# A nanobody on the helical surface of a bacterial antitoxin

The surface this nanobody covers is mostly helical, with exposed leucines and a methionine bordered by charged residues. Beside the helices lies a patch formed by loops and a short strand. The target is a bacterial antitoxin, possibly a single domain of the full protein.

Target sequence: MDTITYTAARASLADTMDRVVNDHEPVIITRSREQSVVMVSLDDYKAMEETAYLLRSPKSAQRLLRSIAQLESGGGQVRDLTE

Starting nanobody: QVQLVESGGGLVQAGGSLRLSCTASGRTFRRYNMAWFRQAPGKEREFLATVQRAFGIAYYMDSVKGRFTISRDKGKNTVYLQMDSLKPEDTAVYYCTAALGILSSEYYWGQGTQVTVSS

Computed backbone of the complex, before any changes:
């Protein structure tokens, strides 16, 4: 996770937000001593909340994930085979 | 083009260790949360662990917590499953997966790698 200063973030805020959203890489923004925040995309934040919530109930989580895996079981294909 | 390529499976004695690797294209590695599932003979596929793309936070099912460690190397676009204290009941085909979220309707799956733990 990259750390940048408040001054650097302010100077290139749009580019910083684009990187965070498009690359799914949160950024720590540090102002003065002991002041730091994390910029994270909204989609990543929601995905994290969903995972944390589901896995608080491991048995229920496994039942659901087995069902999802069963729906996909015939689709163990390699996608986009060239690099 | 995106693909998931697993490696590192094999035969190991009970109590031993293996490290599985799953390499994805950089775009897949950045876009998706990565996870490991396994399927033992005659059983359903079961979820084992996931590592979240944004913060690298790892979650484990109780059956493997403390013995297995999921990790990622962003520089190599690779997710690992370090498996320690292996037991015969860990014998299965291990699958790497990619999904936008844990409850996504669409998971992408690797071909699987066989792990066999002998007693």
């Amino acid at each position: 996770m990259d750390t940048i200063t408040y001054t650097a973030a302010r100077a290139s805020l749009a580019d910083t937000m684009d990187r965070v959203v498009n690359d799914h890489e949160p950024v720590i923004i540090t102002r003065s001593r002991e002041q730091s925040v994390v910029m994270v995309s909204l989609d990543d934040y929601k995905a994290m909340e969903e995972t944390a919530y589901l896995l608080r109930s491991p048995k229920s989580a496994q039942r659901l994930l087995r069902s999802i895996a069963q729906l996909e079981s015939g689709g163990g294909q390699v996608r986009d085979l060239t690099e | 083009q995106v693909q998931l390529v697993e490696s590192g499976g094999g035969l190991v004695q009970a109590g031993g260790s293996l490290r599985l690797s799953c390499t994805a294209s950089g775009r897949t590695f950045r876009r998706y949360n990565m996870a490991w599932f396994r399927q033992a003979p005659g059983k359903e596929r079961e979820f084992l662990a996931t590592v979240q793309r944004a913060f690298g936070i790892a979650y484990y099912m109780d059956s493997v917590k403390g013995r297995f460690t999921i990790s990622r190397d962003k520089g190599k676009n690779t997710v690992y499953l370090q498996m320690d204290s292996l037991k015969p009941e860990d014998t299965a085909v291990y699958y790497c997966t990619a999904a936008l979220g844990i409850l996504s309707s669409e998971y992408y799956w690797g071909q699987g790698t066989q792990v066999t733990v002998s007693s």

Residues are numbered sequentially along each chain, without an antibody numbering scheme. All structures and binding outcomes here are predictions, with no experimental measurement behind them.

At the start, the binder's second hypervariable loop, CDR2, spans the loop patch and the helix carrying target Asp44 and Thr51. CDR3 rests among target Leu54, Leu55, Leu64 and Leu65, while framework residues reach target Gln62 through Ser73. Each design mutates the binder and is compared with the running best, initially this starting sequence.

## The rim of the interface

Following p.Arg31Lys + p.Gly56Asp + p.Ser105Lys, the complex shows improved predicted binding, and design 1 becomes the running best. In CDR1, Lys31 packs against target His24, which arginine only grazed, while binder Arg53 gives up its contacts with that histidine. Neither Asp56 nor Lys105 touches the target steadily. Elsewhere, binder Glu44 gains a salt bridge to target Arg66, and binder Ile57 meets target Met48. No single mutation can be credited, and all three are carried forward.

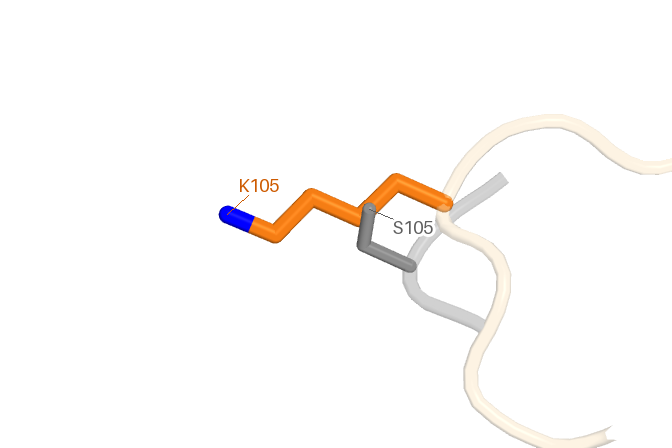
The p.Ser105Lys site, with no target residue near enough to draw; close-ups show old side chains in gray, new ones in orange and target residues in blue. The close-ups each come from a single predicted structure, whose polar contacts are dashed; the text counts only contacts that most of the models share.

## The central helical face

Predicted affinity for design 2, p.Tyr59Leu + p.Ile102Leu, goes down sharply. At CDR2 position 59, leucine keeps target Thr51 and Leu55 but loses Ala52. In CDR3, Leu102 no longer packs against target Glu50 or Leu55, although backbone hydrogen bonds to Glu50 appear. Both mutations retain hydrophobic character, so side-chain size and shape probably matter here.

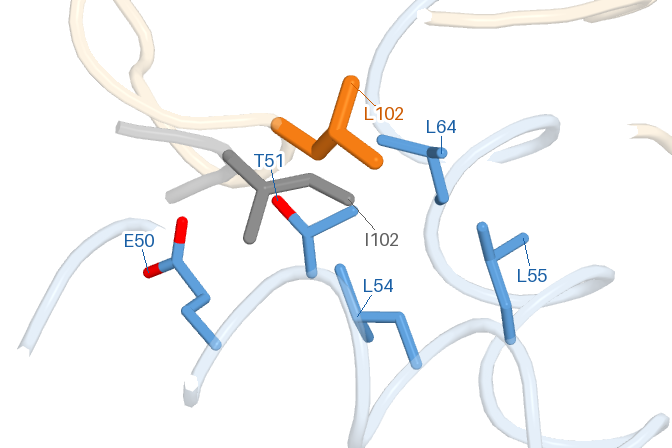
Binder p.Ile102Leu with target Glu50, Thr51, Leu54, Leu55 and Leu64.

With p.Ala54Val + p.Gly101Tyr + p.Ile102Val, design 3 is predicted to bind much less readily. The pose shifts, Val54 adds target Met48, and Tyr101 spreads over target Lys46, Ala47 and Glu50. The shorter Val102, however, loses target Leu55 and Leu64. The added contacts may be poor compensation for thinner packing among the leucines.

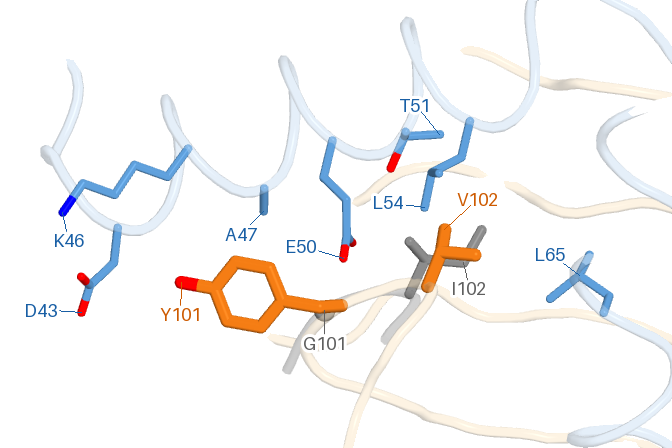
Binder p.Ile102Val + p.Gly101Tyr near target Lys46, Ala47, Glu50, Thr51 and Leu54.

## CDR1, CDR2 and the adjoining loop patch

On this prediction, p.Arg30Ser + p.Gln52Ser would make binding far weaker in design 4. In the running best, Arg30 forms a salt bridge with target Glu25, and Gln52 packs against and hydrogen-bonds to target Thr51. Ser30 trades the bridge for a hydrogen bond to the backbone of target Asp23, while Ser52 makes no steady contact. Serine seems too short to reach either original partner.

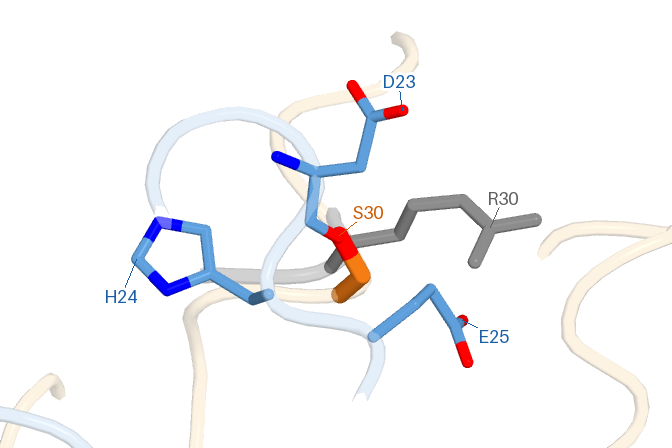
Binder p.Arg30Ser beside target Asp23, His24 and Glu25.

Carrying p.Phe55Tyr + p.Ile57Val + p.Ile102Asp, design 5 is expected to attach far less firmly. No reliable binding arrangement emerges, so new contacts cannot be described. Previously, Phe55 lay against target Met1, Pro26, Val38, Val40 and Met48, Ile57 touched Met48, and Ile102 sat among the leucines. Placing a carboxylate there, close to target Glu50, is a plausible cause, though the other mutations may contribute.

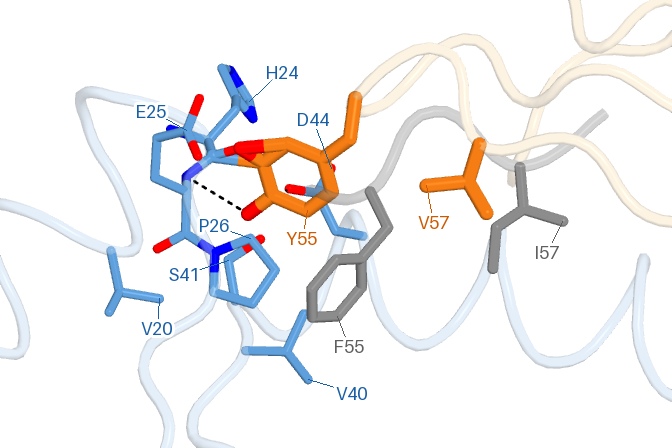
Binder p.Phe55Tyr + p.Ile57Val near target His24, Glu25, Pro26, Val40 and Asp44.

The p.Arg30Thr + p.Phe55Tyr variant, design 6, is predicted to be much less able to bind. Tyr55 keeps the partners of phenylalanine, but Thr30 loses the bridge to target Glu25, and binder Ile57 leaves target Met48. The missing charge pair may explain the result, as may the cost of bringing a hydroxyl into a nonpolar patch.

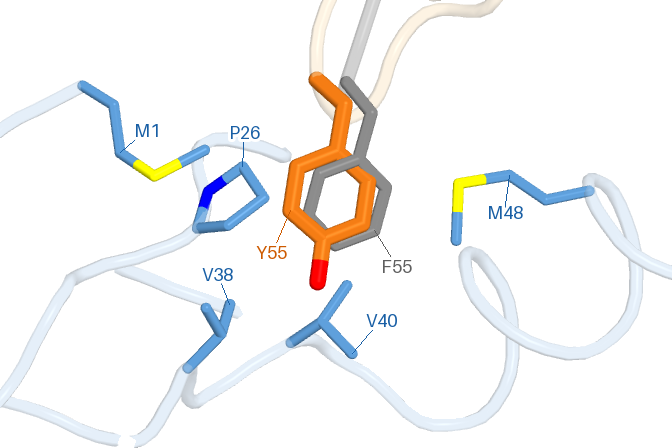
Binder p.Phe55Tyr against target Met1, Pro26, Val38, Val40 and Met48.

Following p.Arg30Lys + p.Tyr59Ser, design 7 shows severely impaired binding in the model. Lys30 preserves the positive charge, yet fails to pair with target Glu25 and only brushes His24. Ser59 scarcely reaches target Thr51 and Leu55, which the tyrosine ring covered along with Ala52. Both losses could matter, and charge alone appears insufficient to maintain the bridge.

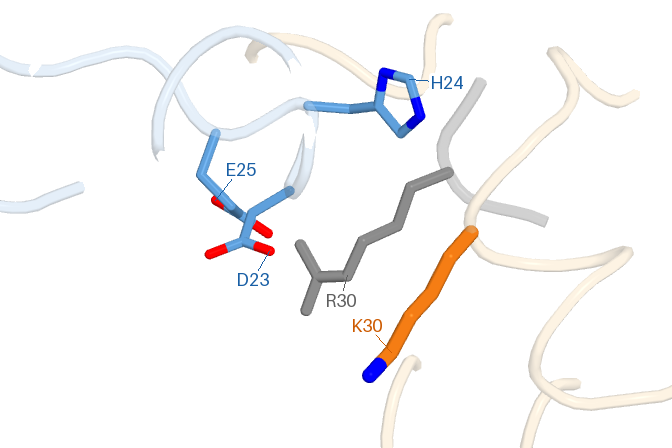
Binder p.Arg30Lys beside target Asp23, His24 and Glu25.

Predicted affinity for design 8, p.Gln52Lys + p.Arg53Leu, falls steeply, and the model cannot place the binder with confidence. Leucine cannot reproduce the salt bridge from Arg53 to target Asp44, and lysine puts a charge where the neutral Gln52 met target Thr51. The positive charge of this loop apparently cannot simply move along by one residue.

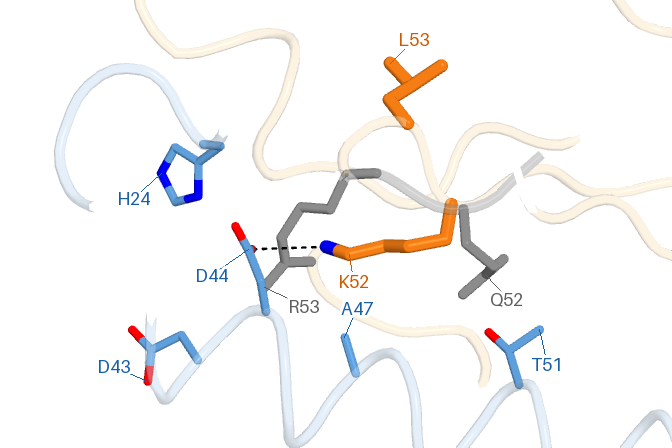
Binder p.Gln52Lys + p.Arg53Leu near target Asp43, Asp44, Ala47 and Thr51.

With p.Gln52Ile + p.Asp56Gly + p.Ala58Gly, design 9 is modelled as binding much less readily. Ile52 packs against target Met48 and Thr51 but cannot supply glutamine's hydrogen bond, and binder Ile57 loses Met48. Positions 56 and 58 make no steady target contact before or after, although two glycines could loosen CDR2 and make it costlier to order.

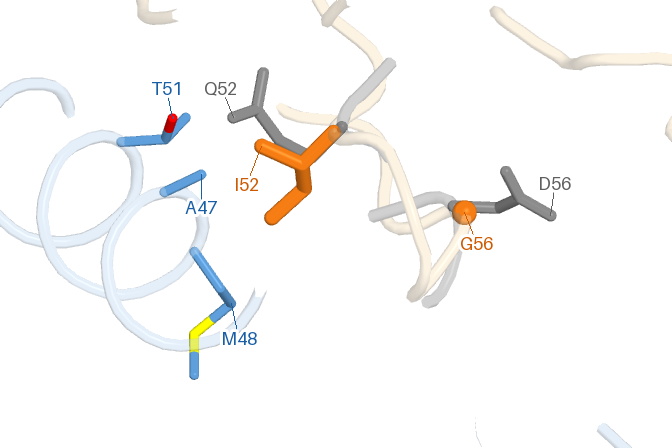
Binder p.Gln52Ile + p.Asp56Gly with target Ala47, Met48 and Thr51.

## CDR2 and CDR3 along the helices

On this prediction, p.Arg53Gln + p.Leu103Pro would make binding far weaker, leaving design 10 without a dependable pose. Glutamine removes the charge facing target Asp44. Proline replaces a leucine that packed against target Glu50, Leu54 and Leu64, and also restricts the CDR3 backbone. Either change could be responsible.

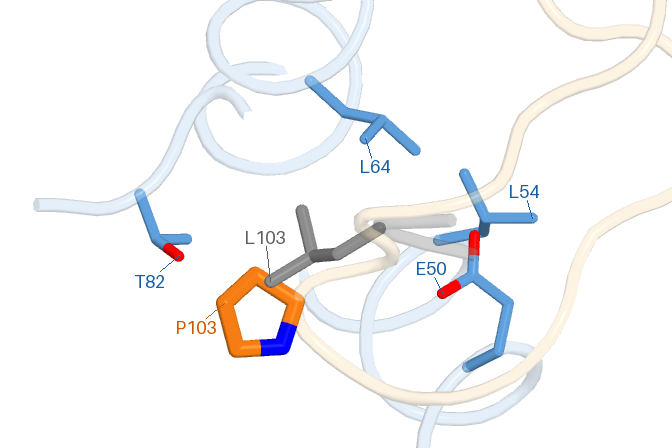
Binder p.Leu103Pro near target Glu50, Leu54 and Leu64.

Carrying p.Ile57Ala + p.Gly101Asn, design 11 is expected to attach more firmly, and it becomes the running best. Ala57 still touches target Met48, while Asn101 only skims target Ala47 and Glu50. The pose shifts: binder Gln52 and Ala54 now also meet Met48, and binder Ile102 reaches target Leu65. Binder Ala54 loses target Pro26, and binder Leu103 loses Glu50. The smaller residue at 57 may let CDR2 settle around the methionine, but its effect is not isolated. Both mutations are carried forward.

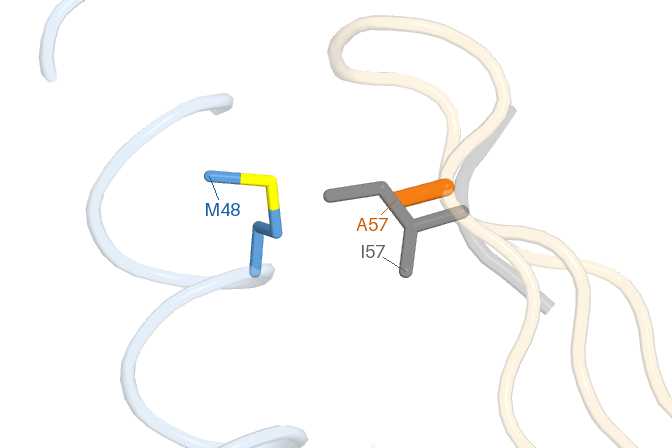
Binder p.Ile57Ala beside target Met48.

The p.Arg27Pro + p.Arg53Val variant, design 12, is predicted to be far less able to bind, with no trustworthy pose. Arg27 in CDR1 had no steady target contact, whereas Arg53 paired with target Asp44. Losing that pair is the more direct explanation, although proline could also distort CDR1.

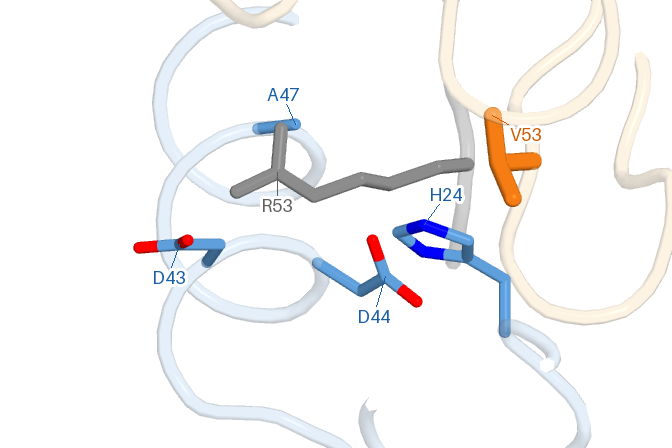
Binder p.Arg53Val near target His24, Asp43, Asp44 and Ala47.

Following p.Phe55Leu + p.Tyr107Trp, design 13 shows greatly impaired predicted binding. Binder Leu55 retains target Met1, Pro26 and Met48 but no longer reaches Val38 or Val40, suggesting that it underfills the patch. In CDR3, Trp107 adds target Leu65 to the existing Ile68 contact. Meanwhile, binder Arg30 and Lys31 lose their packing against target His24, and binder Ala57 leaves Met48.

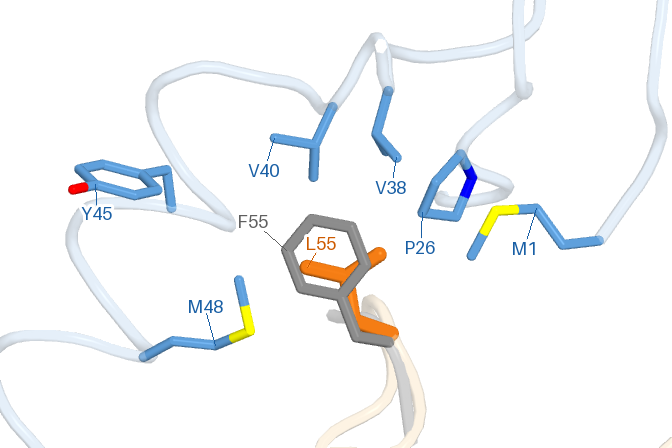
Binder p.Phe55Leu with target Met1, Pro26, Val38, Val40 and Met48.

Predicted affinity for design 14, p.Arg53Phe + p.Leu100Ala, drops heavily, and the binder's placement is again uncertain. Phenylalanine offers bulk but no charge to target Asp44. Leu100 in CDR3 only grazed target Ala47, though it may support its own loop. The result resembles those of the other designs with an uncharged residue at 53.

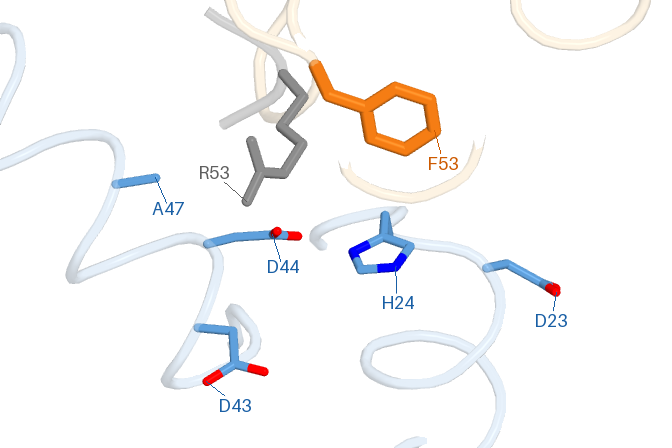
Binder p.Arg53Phe near target His24, Asp43, Asp44 and Ala47.

With p.Asn101Ser + p.Ser104His, design 15 is predicted to bind less readily. Ser101 gains a hydrogen bond to target Glu50, and His104, like the serine before it, just skims target Ile68. Binder Leu103 exchanges Ile68 for Glu50, and binder Glu44 stops packing against target Arg66. These modest changes do not clearly explain the decline.

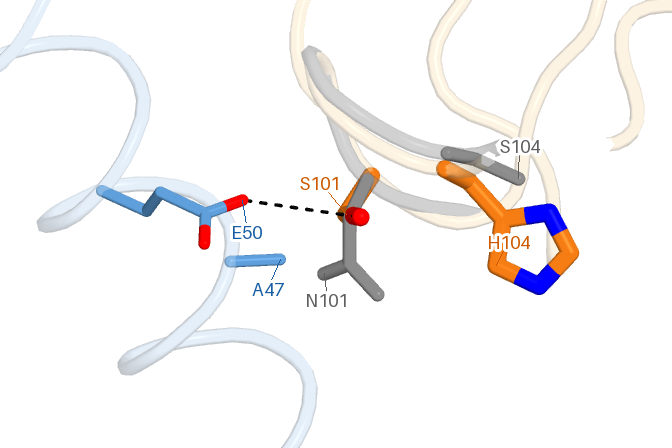
Binder p.Asn101Ser + p.Ser104His with target Ala47 and Glu50.

On this prediction, p.Arg30His + p.Arg53Lys would make binding far weaker in design 16. Lys53 keeps the salt bridge to target Asp44, and a pose is retained. His30 replaces the bridge to target Glu25 with a hydrogen bond and loses His24. Binder Gln52, Ile102 and Leu103 also shed some packing. The cost could lie at position 30, in lysine's poorer imitation of arginine at 53, or both.

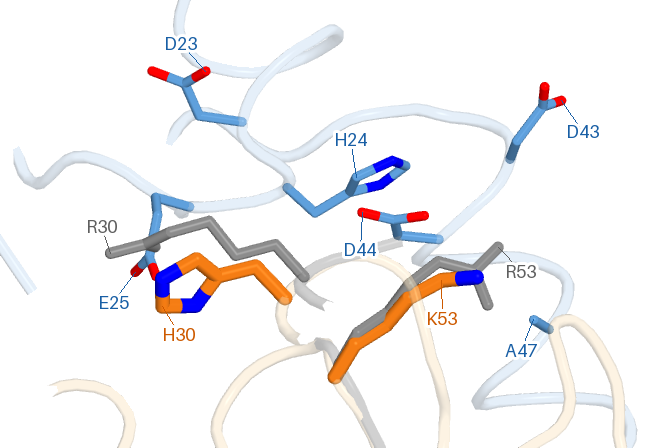
Binder p.Arg53Lys + p.Arg30His near target His24, Glu25 and Asp44.

## The whole interface

The best overall is design 11, which carries p.Arg31Lys + p.Gly56Asp + p.Ile57Ala + p.Gly101Asn + p.Ser105Lys. Its predicted binding is far better than that of the starting nanobody, and its interface is modelled with confidence.

Final nanobody: QVQLVESGGGLVQAGGSLRLSCTASGRTFRKYNMAWFRQAPGKEREFLATVQRAFDAAYYMDSVKGRFTISRDKGKNTVYLQMDSLKPEDTAVYYCTAALNILSKEYYWGQGTQVTVSS

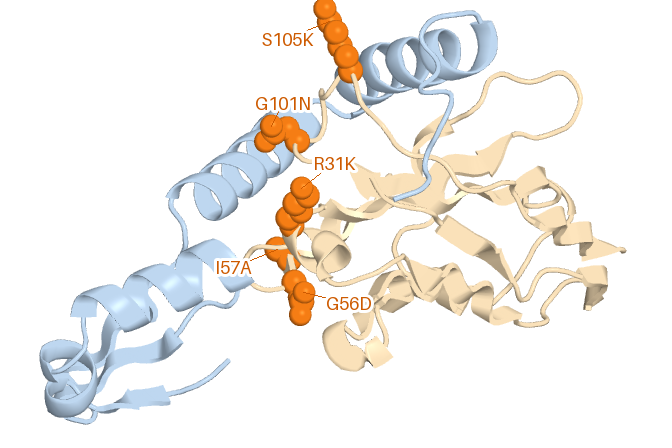
The final complex, with the target in pale blue, the binder in pale orange and side chains that differ from the start as orange spheres.

Because every design combines mutations, the preferences at individual positions remain inferences. The predictions favor arginine at binder positions 30 and 53, facing target Glu25 and Asp44, and a glutamine at 52 that can hydrogen-bond to target Thr51. They favor Phe55 across the patch containing target Val38 and Val40, Tyr59 over target Thr51, Ala52 and Leu55, and Ile102 and Leu103 among the target's leucines. Binder framework residues Phe37, Phe47 and Trp109, never varied here, extend the interface over target Leu55, Leu65 and Ala69.

The predicted gains come from residues bordering these contacts, including a small Ala57 beside target Met48 paired with Asn101. The changes to avoid appear to be removing the positive charge at 53, replacing Arg30 or Gln52, shrinking the aromatic residues at 55 and 59, and introducing an acid or proline at the hydrophobic tip of CDR3. Even conservative replacements at the central positions occur only in designs with weaker predicted binding, so this surface seems to require a close match of shape as well as chemistry.